Student: The binder covers a stretch of strands, with neighbouring helices and loops, on a PqqD family protein from Croceicoccus.

The target is: MISKCEGSYVETEVDGEVVLMNVDTGTFFSLEGTALDVWKAIDGAHDEAGIAALLAPQFDESEAQIAQHVGEFIASLAEAGLVQKTAP

The starting minibinder is: QKKLSKKERKKRRMRKLRTLAQEHPEVFELLLKLQGVTEENIKDPKEFIKEVLKKMPFEEMDAPLKRKKNQ

A model of the two together, with the target as the first chain:
């Protein structure tokens, strides 16, 4: 399952975008558009394929293509210390 | 906006960072810690935050997906 690293970042929404800060590094991130859609779908109850299935109605791509892009984005979030893989 | 000037992008970035700092009071404490200073050494907290935020690493993160469009 993919979950947010609560307590490792702070978050606010500004003008339809989300701004995050990793509290250990002080690195800031902004998410908008499709990146924000993926971020909002991360709920600790789905893996990458499950997240792609949740998002599929919104996008004009195959579920397999969505899962690939979602997986790449989640890897970036994990590198940033914002998400982690958790056991069911 | 579809296309923003370099100046406008910087201005939007600073607004986002200041809003985050305002909504999360602990950000000021974290900035002090990251800079290795104490609050007693700060003459103007607003200016301190502004100057530190200019230096902090900032990344725009993308998920390149094609959204279905309305007509």
């Amino acid at each position: 399952m993919i979950s947010k690293c609560e307590g490792s970042y702070v978050e606010t929404e500004v003008d339809g975008e989300v701004v995050l800060m990793n509290v250990d590094t002080g690195t800031f991130f902004s998410l908008e558009g499709t990146a924000l859609d993926v971020w909002k779908a991360i709920d600790g109850a789905h893996d990458e394929a499950g997240i792609a299935a949740l998002l599929a109605p919104q996008f004009d791509e195959s579920e397999a293509q969505i899962a690939q892009h979602v997986g790449e984005f989640i890897a970036s979030l994990a590198e940033a210390g914002l998400v982690q893989k958790t056991a069911p | 906006q579809k296309k923003l000037s370099k100046k406008e992008r910087k201005k939007r970035r600073m607004r986002k960072l200041r809003t985050l700092a305002q909504e999360h009071p602990e950000v000021f404490e974290l900035l002090l810690k990251l800079q290795g200073v104490t609050e007693e050494n700060i003459k103007d907290p607003k200016e301190f935050i502004k100057e530190v935020l200019k230096k902090m690493p900032f990344e725009e993160m993308d998920a390149p997906l094609k959204r279905k469009k309305n007509q």

How do they meet?

Tutor: The binder's helices lie against target V10, V14, V19, M21 and F28. Its tail runs beside target F28 to S30, then crosses the helices near F73. Every structure and binding effect here comes from computation rather than experiment.

Student: Say we engineer K16→M, F58→L and A63→R into the binder. Gain, loss, or no real change in binding?

Tutor: A predicted loss. Originally, binder K16 forms a salt bridge with target E17, F58 rests against target F28, and A63 sits by target A35 and F73. Arginine may crowd that last site, but the mutant cannot be placed reliably, so the cause is unresolved.

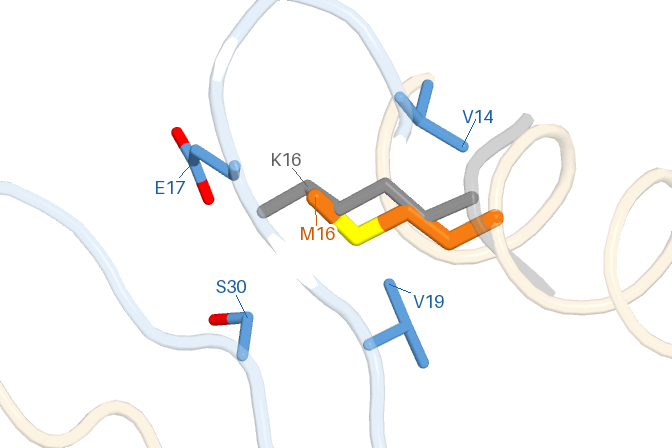
Binder K16→M near target V14, E17 and V19, with the old side chain gray, the new one orange and target residues blue. Each close-up shows one of several predicted models, with close polar atoms joined by dashes; the text follows the consensus of the predictions, so the two can differ.

Student: Any binding benefit from E59→I?

Tutor: No predicted benefit, no harm. The hydrogen bonds to target F28 and S30 use only backbone atoms, which probably explains the tolerance. Isoleucine still touches target F29 and also reaches T27. The start remains the running best.

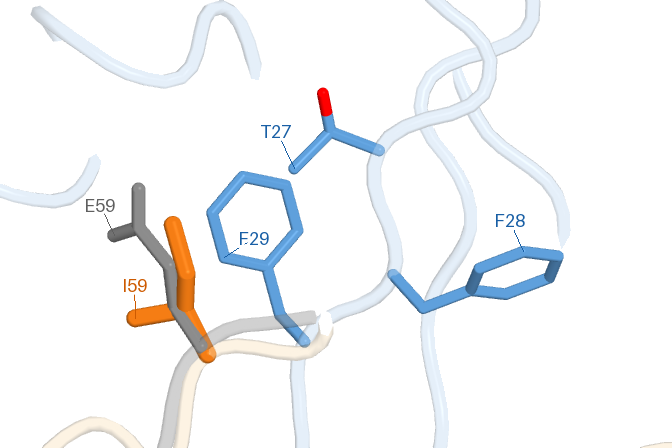
Binder E59→I beside target T27, F28 and F29.

Student: How is the thermodynamic favourability of binding affected by K16→Y, L17→M and K66→E?

Tutor: It is predicted to fall sharply. In the start, binder K16 touches target V14 and V19, L17 meets target F28, and K66 lies by target D60 and E61. Those acids might repel a glutamate, though there is no dependable mutant structure to check.

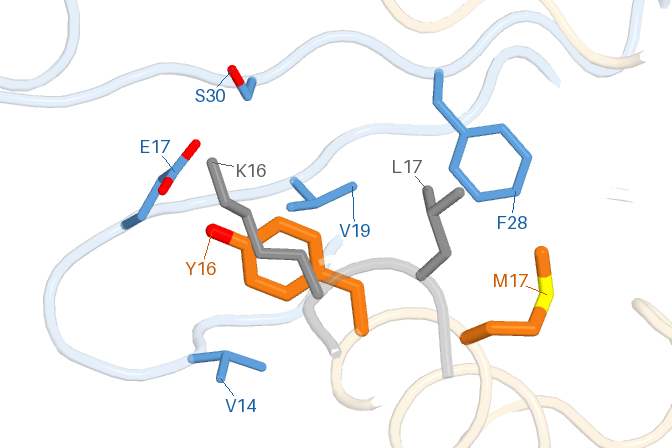
Binder K16→Y and L17→M near target V14, E17, V19 and F28.

Student: Say we introduce E60→D. Gain, loss, or no real change?

Tutor: No real change is predicted. Either acid only grazes target S30, so its length seems to matter little.

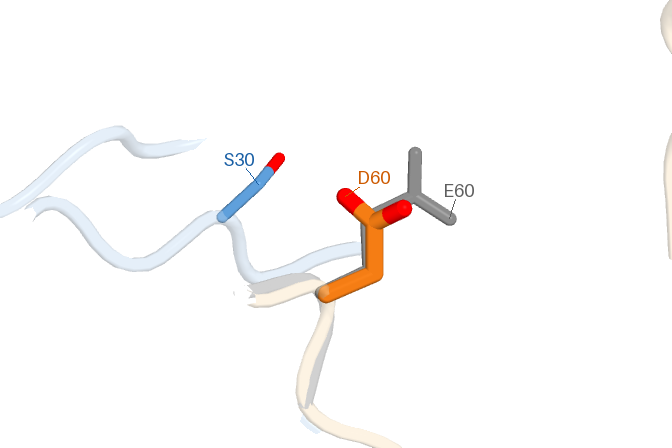
Binder E60→D beside target S30.

Student: Any benefit from L20→Q?

Tutor: None, it's a predicted liability. The binder's leucine nestles among target V10, E11, T12, M21 and F28. A polar amide probably suits this largely greasy patch poorly, although the mutant's placement is uncertain.

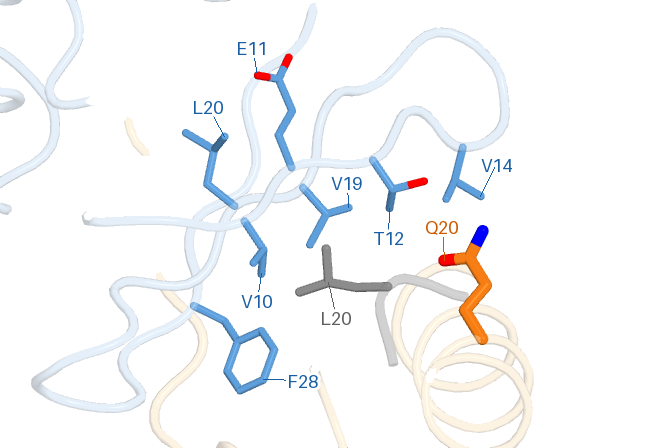
Binder L20→Q, laid onto the earlier design's pose, near target V10, T12, V19 and F28.

Student: How does binding favourability respond to E23→K, H24→D and M61→L?

Tutor: It drops steeply in the prediction. Binder E23 and H24 normally hydrogen-bond to target T12 and the E11 backbone, while M61 sits among target F29, L31, F73 and L77. With no trustworthy model of the new complex, the damage cannot be traced to one mutation.

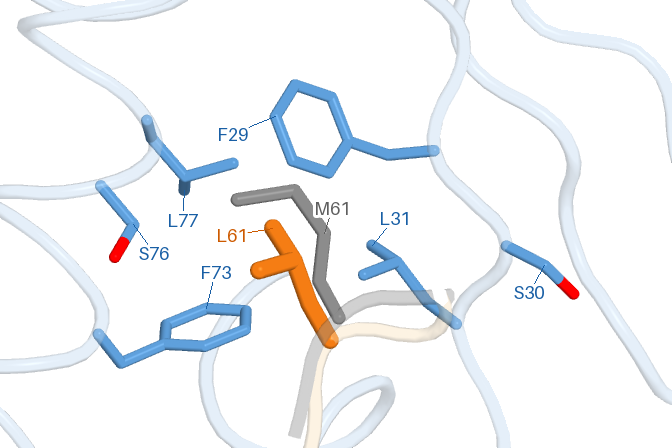
Binder M61→L among target F29, L31, F73 and L77.

Student: Say we build in M56→R, E59→I and M61→I. Gain, loss, or no real change?

Tutor: A predicted gain, and this mutant becomes the running best. Binder R56 keeps methionine's contact with target F28 and adds hydrogen bonds to the backbone of target T25 and G26. Binder I59 and I61 preserve the backbone pairing, and I61 still meets target F29 and F73, though no longer L31, S76 or L77.

Arginine's long stem and hydrogen-donating tip plausibly suit an aromatic ring beside exposed carbonyls. Still, E59→I is neutral alone and the other two are not separated, so the credit belongs to the set.

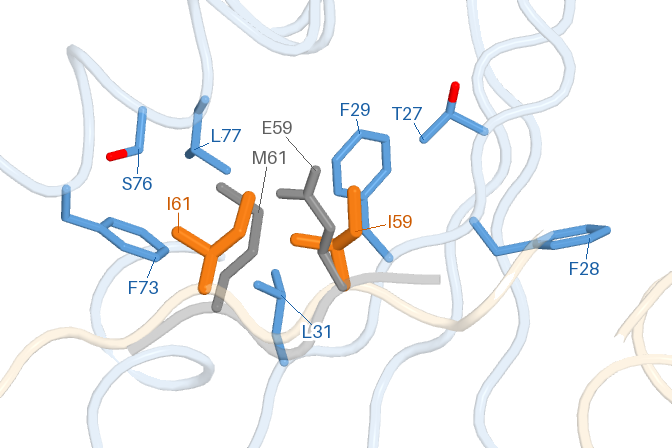
Binder M61→I and E59→I near target F28, F29 and F73.

Student: With those carried forward, any benefit from K16→L?

Tutor: Yes, a predicted benefit, and it joins the running best. Leucine gives up the salt bridge to target E17 but still touches that residue, keeps V14 and V19, and adds T12 and E13. Binder R12 also gains contacts with target V14, E17 and the D15 backbone.

Leucine's branched, nonpolar shape may fit these valines well. The earlier methionine and tyrosine come with other mutations, so we cannot tell whether any hydrophobic residue would do.

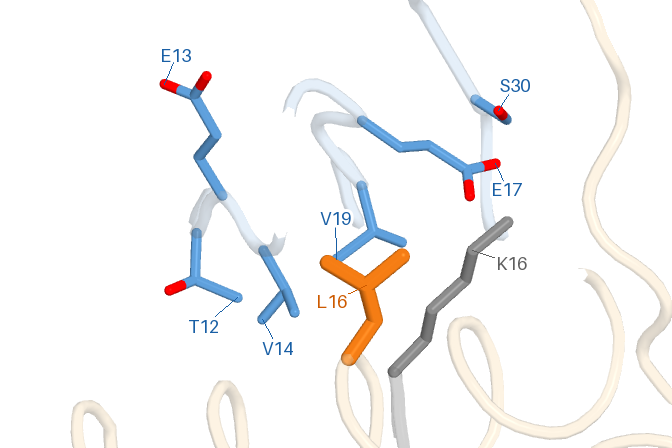
Binder K16→L against target T12, E13, V14, E17 and V19.

Student: How is the favourability of binding affected by L20→A?

Tutor: It is predicted to go down. Leucine spans target V10, E11, T12, V19 and F28, whereas alanine reaches only T12, and binder E23 loses its hydrogen bond there. Taken with the glutamine result, this suggests the site needs both bulk and nonpolar character.

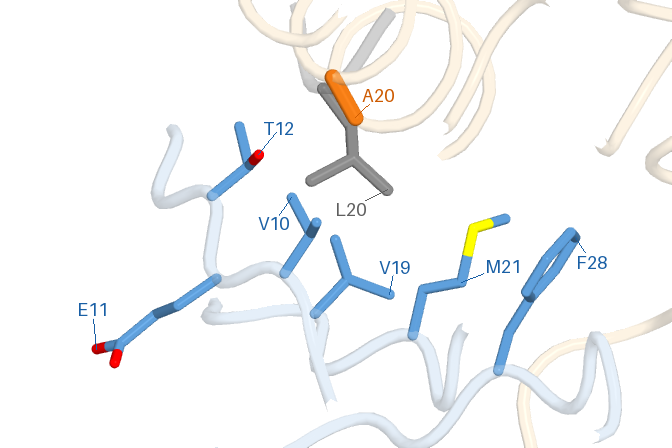
Binder L20→A near target V10, T12, V19 and F28.

Student: Say we combine T19→K, L20→A and H24→S. Gain, loss, or no real change?

Tutor: A large predicted loss. Binder position 19 trades target T12 for V14 and a salt bridge with D15. However, A20 again reaches only target T12, and S24 loses histidine's contact with target V10 and its hydrogen bond to E11. The new charge pair apparently cannot compensate.

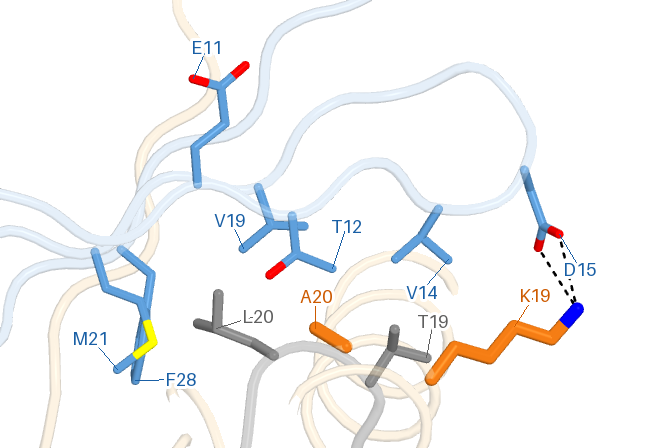
Binder L20→A and T19→K near target T12, V14, D15 and F28.

Student: Any binding benefit from H24→M?

Tutor: None, it's predicted to be a serious liability. Methionine still touches target V10, but its side chain cannot replace histidine's hydrogen bond to the E11 backbone. Binder T19 and E23 also lose their hold on target T12. Histidine may therefore anchor this part of the binder to the strand's edge.

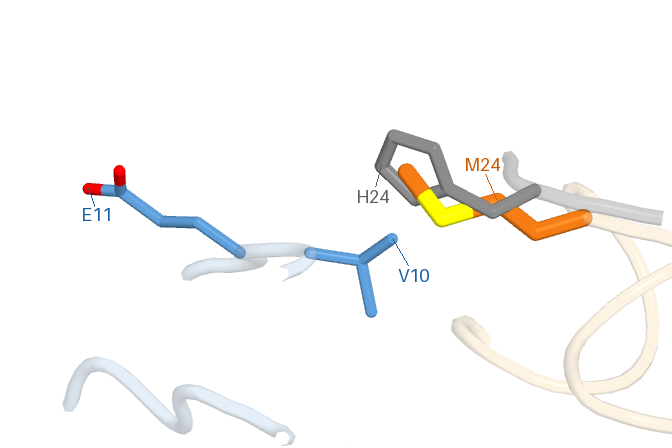
Binder H24→M beside target V10 and E11.

Student: What happens to binding favourability with L20→A, H24→S and A63→I?

Tutor: Computed favourability falls a long way. Binder I63 keeps alanine's contacts with target A35 and F73 and adds V38, but loses the backbone hydrogen bond to T34. Meanwhile, binder A20 retains only target V19, and S24 meets target T12 instead of V10 and E11. Given the single mutants, positions 20 and 24 are the likelier culprits.

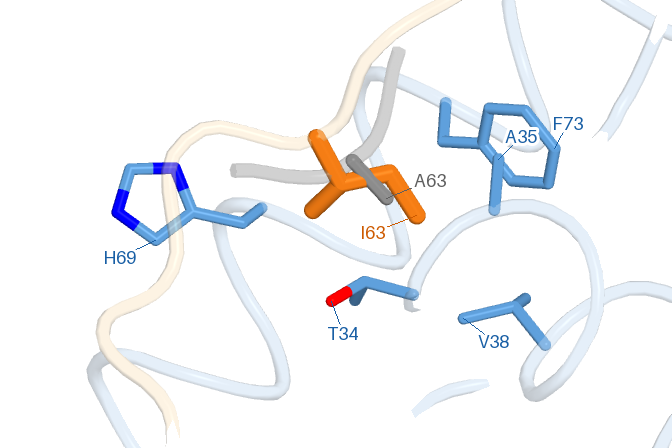
Binder A63→I near target T34, A35, V38 and F73.

Student: Say we engineer in E23→K, R56→M and A63→I. Gain, loss, or no real change?

Tutor: A large computed loss. Binder K23 drops the hydrogen bond to target T12, and M56 stays against target F28 without bonding to T25 or G26. Binder I63 reaches target V38 and H69 but again lacks the bond to T34. Lost hydrogen bonds may outweigh the extra packing, though each mutation's share is unknown.

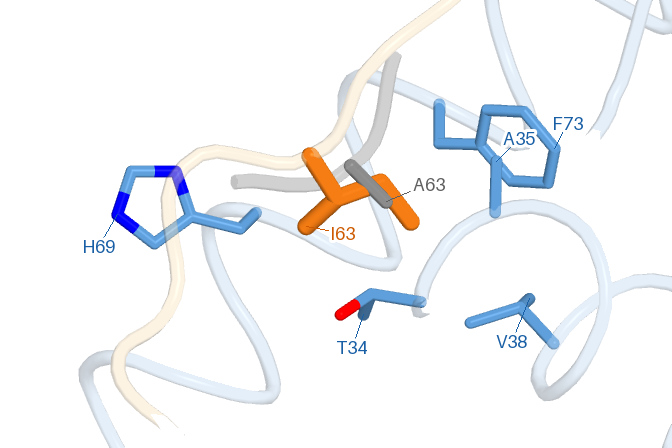
Binder A63→I among target T34, V38, H69 and F73.

Student: Any benefit from R15→L, L17→Y and T19→N?

Tutor: None, the set is a predicted liability. Binder position 15 exchanges its salt bridge with target D15 for contact with V14. Binder Y17 still meets target F28, and N19 still meets target T12. The missing salt bridge is a plausible cause, but it is not isolated.

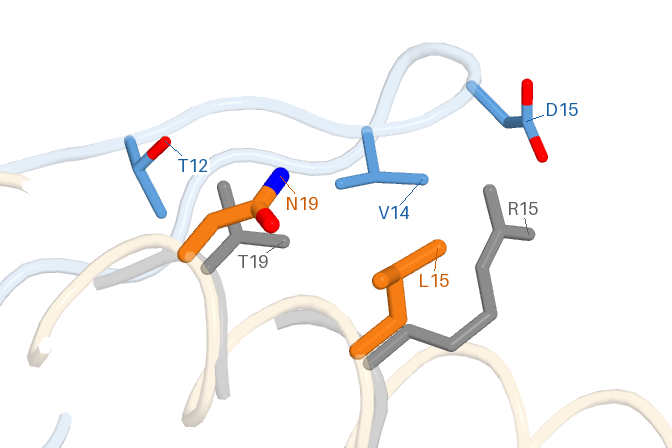
Binder T19→N and R15→L near target T12, V14 and D15.

Student: How do R15→I, L17→M and R67→N affect the favourability of binding?

Tutor: It is expected to decline. Binder I15 touches target V14 instead of pairing with D15, while M17 keeps target F28. The shorter binder N67 loses arginine's salt bridge to target D37 and only brushes Q58, F59 and D60. Removing positive partners from this acidic surface probably contributes.

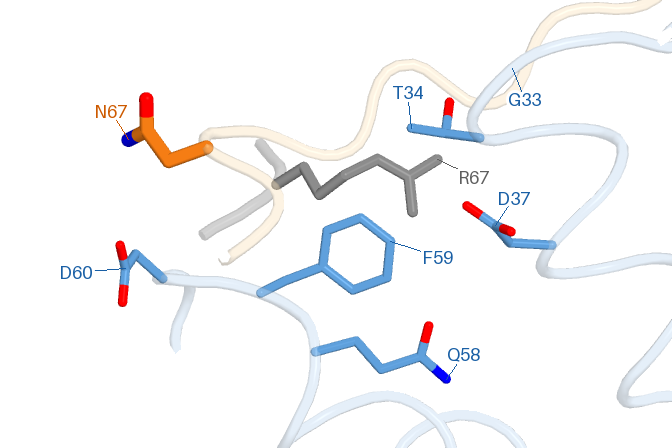
Binder R67→N near target T34, D37 and F59.

Student: Say we make R12→N, I61→S and P64→W. Gain, loss, or no real change?

Tutor: A heavy predicted loss. Binder N12 lacks arginine's salt bridges to target E17 and E32. Binder S61 keeps its backbone bond to target S30 and its contact with F73, but leaves F29. Where proline makes only glancing contact, binder W64 presses against target T34, V38, H69 and F73, and neighbouring binder A63 loses its bond to T34. The tryptophan may either disturb the tail or simply fail to offset the other mutations.

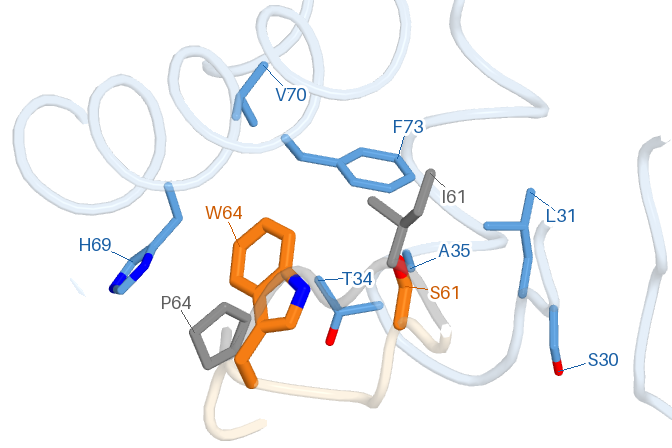
Binder I61→S and P64→W near target S30, T34, H69 and F73.

Student: Which design is best overall?

Tutor: The one carrying K16→L, M56→R, E59→I and M61→I. It is predicted to bind far better than the start, and its interface is modelled with confidence.

Its sequence is: QKKLSKKERKKRRMRLLRTLAQEHPEVFELLLKLQGVTEENIKDPKEFIKEVLKKRPFIEIDAPLKRKKNQ

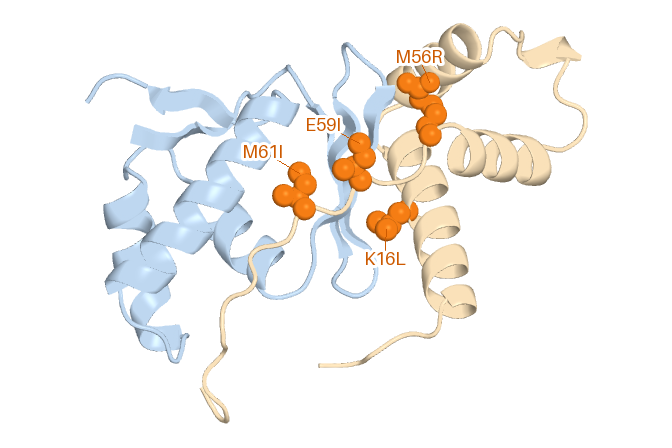
The whole final complex, with the target pale blue, the binder pale orange and side chains that differ from the start as orange spheres.

Student: So what does this target want from a binder?

Tutor: The predictions favour leucines at binder positions 16 and 20, covering the target's valine-rich strands, and histidine at 24, bonded to the target E11 backbone. Single mutations support those choices.

Evidence from combinations is less direct. It favours binder arginines at 12, 15 and 67 facing target acids, E23 bonded to target T12, and R56 reaching the backbone of target T25 and G26. In the favoured tail, binder 59 and 61 pair with the target's backbone at F28 and S30. Position 59 accepts glutamate or isoleucine, 60 accepts either acid, and 61 offers a nonpolar side chain to target F29 and F73.

The predictions argue against shrinking binder L20 or making it polar, and against giving up H24's hydrogen bond. Extra bulk at binder 63 or 64 does not rescue mutants that lose anchoring contacts elsewhere.